# Changes to an antibody Fv against bacterial single-stranded DNA-binding protein

Target, single-stranded DNA-binding protein: MNNITNDCRFLGRLVSDPNLIKTKNDVDLVTFTLAIPEYRKERTGEKKRNVSYFDFEAWDTGATTIAKYSRKGDEIFVHASARPNNWTDKAGRKNYQVKFRVKEFKLFNYHSDDKETGDTQEEEVTQEEFNTV

Starting Fv, with heavy (H:) and light (L:) chains each numbered sequentially: VH: QVQLQQSGAELMKPGASVKISCKSTGYNFANYNMEWIKQRPGHGLEWIGEILPLFDRTNYNEKFKGKATFTADTSSNTAYMQLSSLTFEDSAVYYCARNLLPPPGSGDPYWGQGTSVTVSS VL: DIVMTQSPSSLSASLGGRVTITCKASQDIIDFLGWYQHRPGKGPRLLIHYANMLRPGIPSRFSGGGSGRDYSFNISNLEPEDIATYYCLQGDRRNTFGGGTKLEIK

All structures and binding effects described here are computed predictions, not experimental findings.

## Round 1: H:Asp56Arg

H:Asp56Arg, in CDR-H2, leaves predicted binding essentially unchanged. Neither side chain holds a steady contact with the target, which probably explains why reversing the charge matters so little. The starting sequence remains the working design.

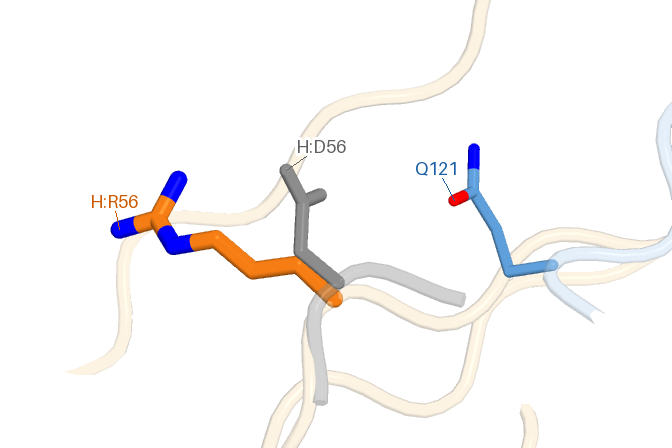
H:Asp56Arg is shown with target Gln121; in close-ups, the old side chain is gray, the new one orange and target residues blue. Throughout, dashed lines are the polar contacts of just the one model drawn; the text goes by what most predictions agree on, which may be fewer bonds.

## Round 2: L:Asp28Trp

With L:Asp28Trp in CDR-L1, the Fv is predicted to bind more weakly. Aspartate forms a salt bridge with target Arg49, whereas the variant has no reliable placement. Lost charge pairing or the bulky indole could be responsible. The change is dropped.

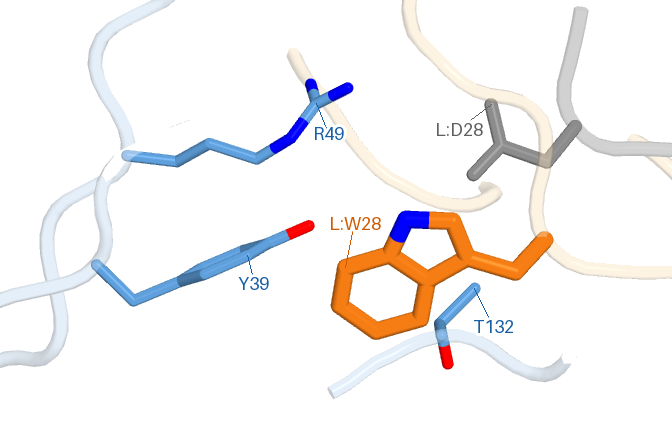
L:Asp28Trp is shown with target Tyr39, Arg49 and Thr132.

## Round 3: L:Arg93Leu

L:Arg93Leu, in CDR-L3, is strongly disfavored by the calculation and is discarded. The arginine rests against target Gly73 and Tyr110 and makes a backbone-to-backbone hydrogen bond with target Lys72. Leucine could in principle keep that bond, so the uncertain binding mode suggests a need for arginine's reach or charge.

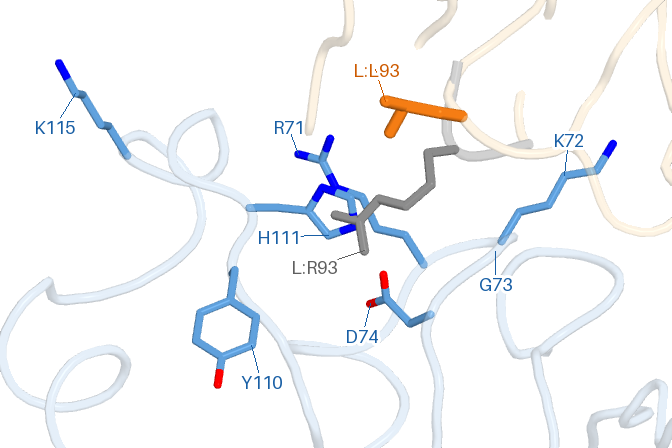
L:Arg93Leu is shown with target Lys72, Gly73, Asp74 and Tyr110.

## Round 4: H:Pro103Gln

The modelled interface deteriorates sharply with H:Pro103Gln in CDR-H3. Proline lies against target Val15 and Ser16, and its ring restricts the loop's backbone. Flexible, polar glutamine probably sacrifices both fit and rigidity, and no convincing complex emerges. Proline stays.

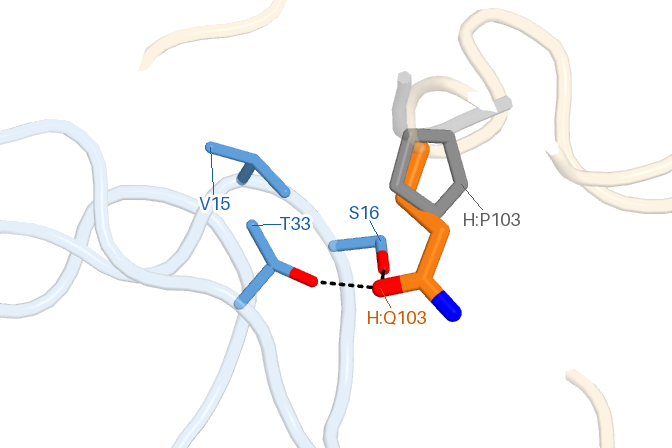
H:Pro103Gln is shown with target Val15, Ser16 and Thr33.

## Round 5: H:Arg57Lys

H:Arg57Lys, in CDR-H2, comes out behind in the prediction and is not kept. Arginine forms a salt bridge with target Asp17 and leans on target Arg71. Lysine instead hydrogen-bonds to the backbone of target Lys68 and Ser70, while L:Ile30 loses touch with target Pro37. Positive charge alone seems insufficient: arginine's longer reach and flat guanidinium group may be what secure the salt bridge.

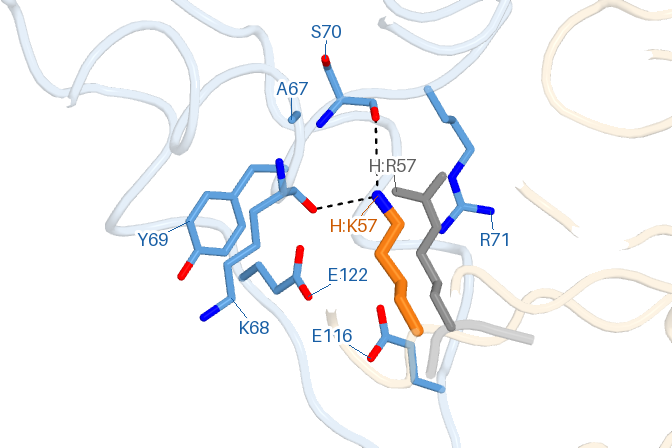
H:Arg57Lys is shown with target Lys68, Ser70 and Arg71.

## Round 6: L:Tyr50Trp

L:Tyr50Trp, in CDR-L2, is predicted to be tolerated, with no clear gain. Both rings cover target Val15 and Tyr53, but tryptophan lacks tyrosine's hydrogen bond to the Val15 backbone. Contacts of L:Ile30 with target Pro37 and L:Phe32 with target Ala35 also disappear. Aromatic packing may matter more here than the hydroxyl. The working design keeps tyrosine.

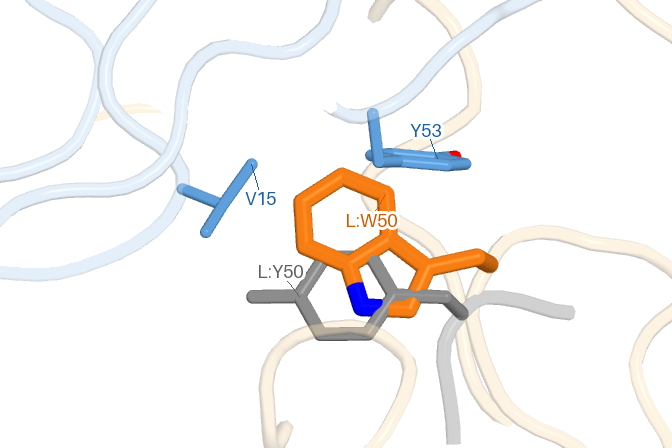
L:Tyr50Trp is shown with target Val15 and Tyr53.

## Round 7: L:Asn95Tyr

L:Asn95Tyr, in CDR-L3, is predicted to bind more tightly and enters the working design. Asparagine's hydrogen bond to target Lys72 gives way to packing against the same residue. Lysine's long hydrocarbon stem suits an aromatic neighbor, which may explain the gain. Nearby, the L:Gly91 backbone loses its hydrogen bond to Lys72 and the L:Arg93 backbone gains one. H:Glu50 also comes close to the like-charged target Asp17.

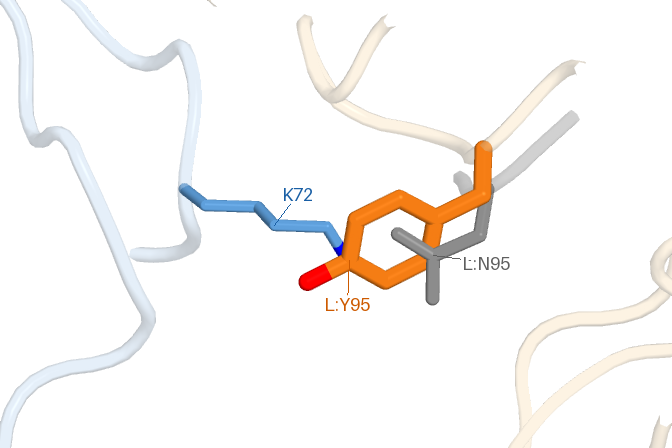
L:Asn95Tyr is shown with target Lys72.

## Round 8: L:Asp31Leu

L:Asp31Leu, in CDR-L1, is predicted to be highly damaging. It removes a salt bridge with target Arg49, and the variant finds no dependable orientation. This substitution alone cannot separate the cost of the missing charge from a poor fit of leucine. It is not carried forward.

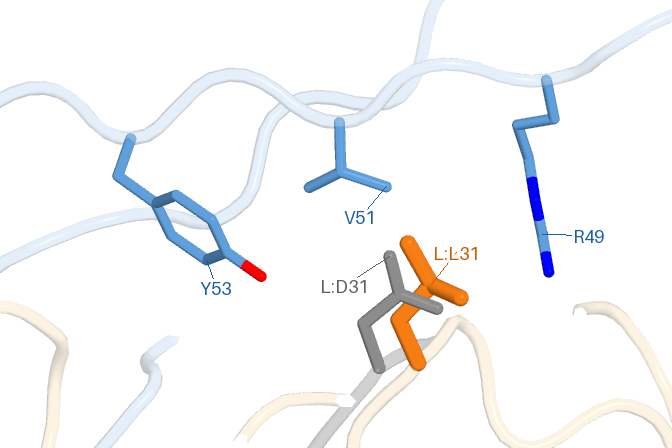
L:Asp31Leu is shown with target Arg49, Val51 and Tyr53.

## Round 9: H:Arg57Val

H:Arg57Val falls far behind in the prediction and is set aside. In the working design, this arginine pairs with target Asp17, hydrogen-bonds to the target Lys68 backbone and lies against target Arg71 despite their shared charge. Short, nonpolar valine can supply neither polar interaction, a plausible reason why its complex is poorly defined.

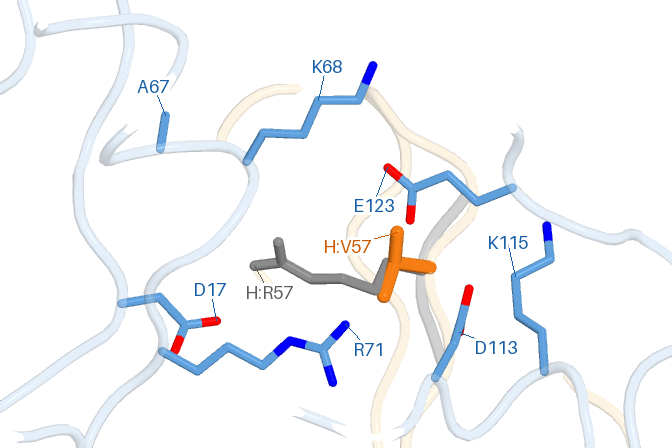
H:Arg57Val is overlaid on the working design's pose with target Asp17, Lys68 and Arg71.

## Round 10: H:Phe55Met/H:Asp56Glu/L:Gly91Arg

The calculation heavily disfavors H:Phe55Met/H:Asp56Glu/L:Gly91Arg, and none of the three is kept. Beforehand, H:Phe55 rests on target Ala67 and Lys68 in a helix, H:Asp56 grazes target Lys115, and L:Gly91 just brushes target Lys72. The variant cannot be placed with confidence. Methionine gives up a flat packing surface, and arginine adds bulk and positive charge near a lysine, but neither can be singled out.

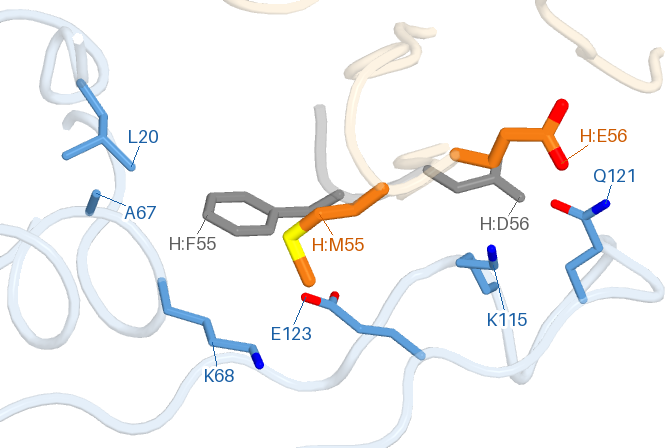
H:Phe55Met/H:Asp56Glu is overlaid on the working design's pose with target Ala67, Lys68 and Lys115.

## Round 11: H:Asn31Ser

The modelled interface improves with H:Asn31Ser in CDR-H1, and the working design adopts it. Both residues hydrogen-bond to the backbone of target Leu20, so the contacts do not explain the gain. The smaller serine may simply fit more easily beside this strand.

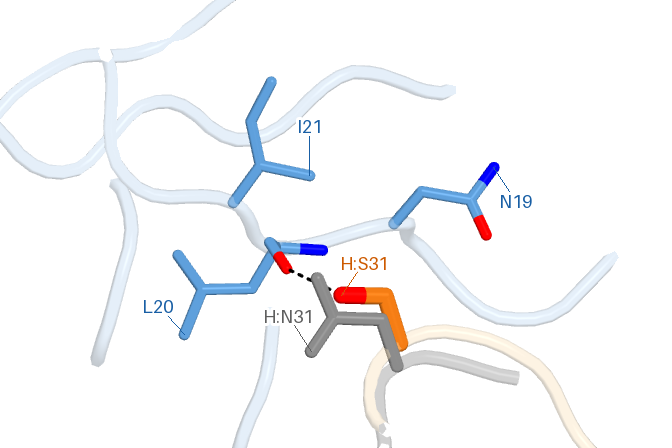
H:Asn31Ser is shown with target Asn19, Leu20 and Ile21.

## Round 12: H:Leu101Phe/L:Ile30Pro/L:Asp31Pro

H:Leu101Phe/L:Ile30Pro/L:Asp31Pro comes out ahead in the prediction, and all three join the working design. Position H:101 in CDR-H3 has no stable target contact before or after. L:Ile30 packs against target Arg13 and Arg49, whereas L:Pro30 only skims Arg13. L:Pro31 trades the Arg49 salt bridge for packing on target Val51.

The Fv also shifts. The H:Ser31 backbone gains a hydrogen bond to target Asn19, and L:Arg93 exchanges its backbone bond to target Lys72 for a bond to the target Gly73 backbone. L:Asp28 loses its Arg49 salt bridge too, so those two charge pairs are dispensable in this arrangement. Adjacent prolines may stiffen CDR-L1 helpfully, but no single change can take the credit.

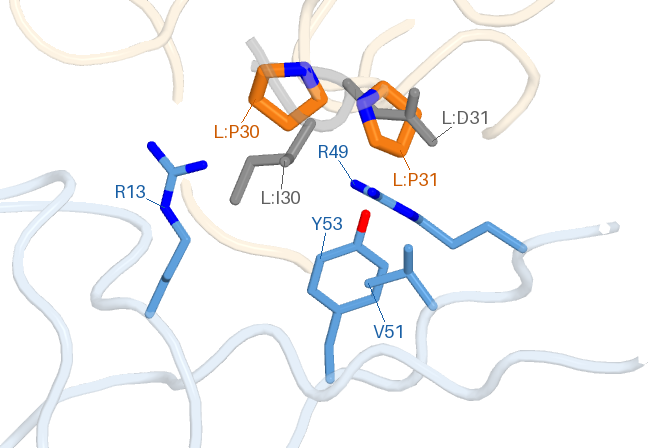
L:Ile30Pro/L:Asp31Pro is shown with target Arg13, Arg49 and Val51.

## Round 13: H:Ser31Asn/H:Gly107Tyr/L:Asp92Leu

With H:Ser31Asn/H:Gly107Tyr/L:Asp92Leu, the Fv is predicted to bind much more weakly, and the working design stands. H:Ser31 bonds to target Asn19 and Leu20, H:Gly107 in CDR-H3 has no lasting target contact, and L:Asp92 in CDR-L3 forms a salt bridge with target Arg13. No clear binding mode survives. Asparagine supported a defined complex earlier, so the lost salt bridge or a distorted CDR-H3 are likelier suspects, though neither is tested alone.

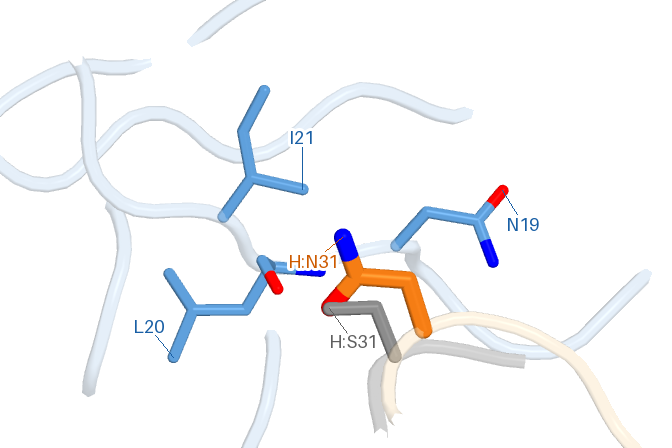
H:Ser31Asn is overlaid on the working design's pose with target Asn19, Leu20 and Ile21.

## Round 14: H:Ser31Phe

H:Ser31Phe is predicted to be severely damaging and is left out. Serine hydrogen-bonds to the target Leu20 backbone and, through its own backbone, to target Asn19. Phenylalanine has no side-chain donor and is far larger, and its complex is unresolved. Together with the asparagine result, this suggests a site suited to a small polar residue.

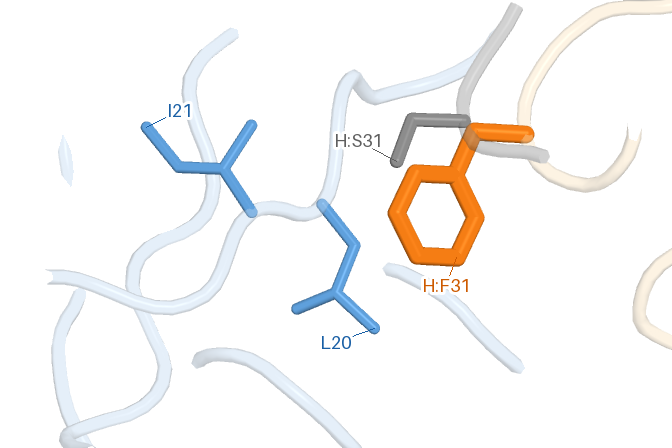
H:Ser31Phe is shown with target Leu20 and Ile21.

## Round 15: H:Glu50Tyr/H:Arg57Pro/L:Pro30Ile

The modelled interface deteriorates greatly with H:Glu50Tyr/H:Arg57Pro/L:Pro30Ile, so the set is dropped. H:Glu50 in CDR-H2, although near target Asp17, forms a salt bridge with target Lys72. H:Arg57 engages target Asp17, Lys68 and Arg71, while L:Pro30 scarcely reaches target Arg13. The variant removes both salt-bridging side chains and has no trustworthy placement. Losing H:Arg57 probably contributes, given the lysine and valine results, but the other changes may also matter.

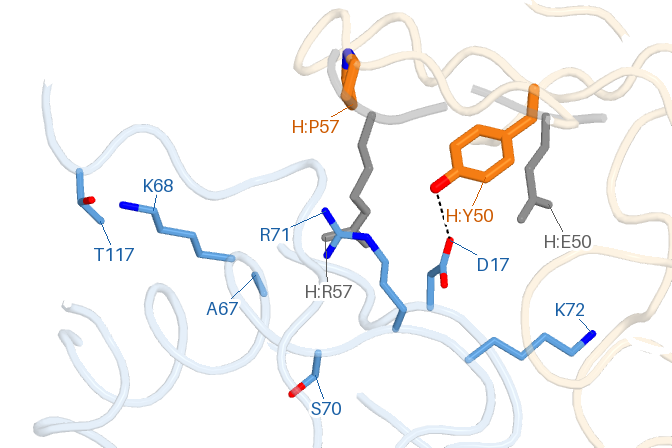
H:Glu50Tyr/H:Arg57Pro is shown with target Asp17, Lys68, Arg71 and Lys72.

## The final design

The best design comes from round 12 and carries H:Asn31Ser/H:Leu101Phe/L:Ile30Pro/L:Asp31Pro/L:Asn95Tyr. It is predicted to bind far more tightly than the starting Fv, with a confidently modelled interface.

Final sequence: VH: QVQLQQSGAELMKPGASVKISCKSTGYNFASYNMEWIKQRPGHGLEWIGEILPLFDRTNYNEKFKGKATFTADTSSNTAYMQLSSLTFEDSAVYYCARNLFPPPGSGDPYWGQGTSVTVSS VL: DIVMTQSPSSLSASLGGRVTITCKASQDIPPFLGWYQHRPGKGPRLLIHYANMLRPGIPSRFSGGGSGRDYSFNISNLEPEDIATYYCLQGDRRYTFGGGTKLEIK

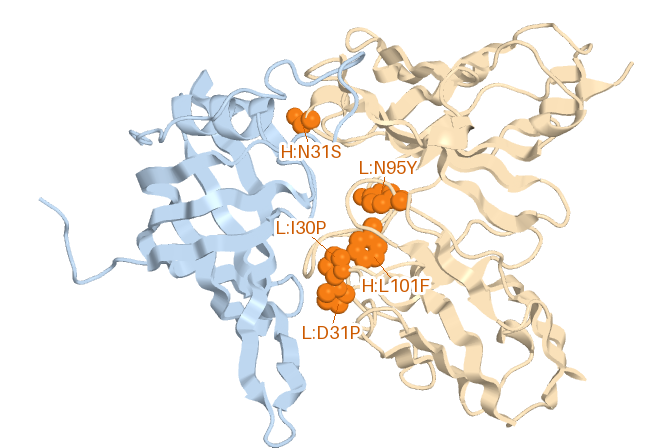
The final complex shows the target in pale blue, the Fv in pale orange and the side chains that differ from the start as orange spheres.

## What this target wants from a binder

The predictions favor arginine at H:57, facing target Asp17, and at L:93, which in the final model touches target Gly73 and pairs with target Asp74. They favor a small hydrogen-bonding residue at H:31 beside target Asn19 and Leu20, and tyrosine at L:95 against target Lys72.

Rings cover the surface around target Val15 and Tyr53: proline is preferred at H:103, either tyrosine or tryptophan serves at L:50, and H:Pro104 and L:Phe32 add packing. The favored model also retains H:Phe55 on the target helix and salt bridges from H:Glu50 to target Lys72 and L:Asp92 to target Arg13, although these positions are changed only in combinations. The CDR-L1 prolines are likewise supported only together with H:Phe101.

The calculations argue against replacing either key arginine, putting glutamine at H:103 or a bulky hydrophobe at H:31, and introducing tryptophan at L:28 or leucine at L:31 into the original CDR-L1.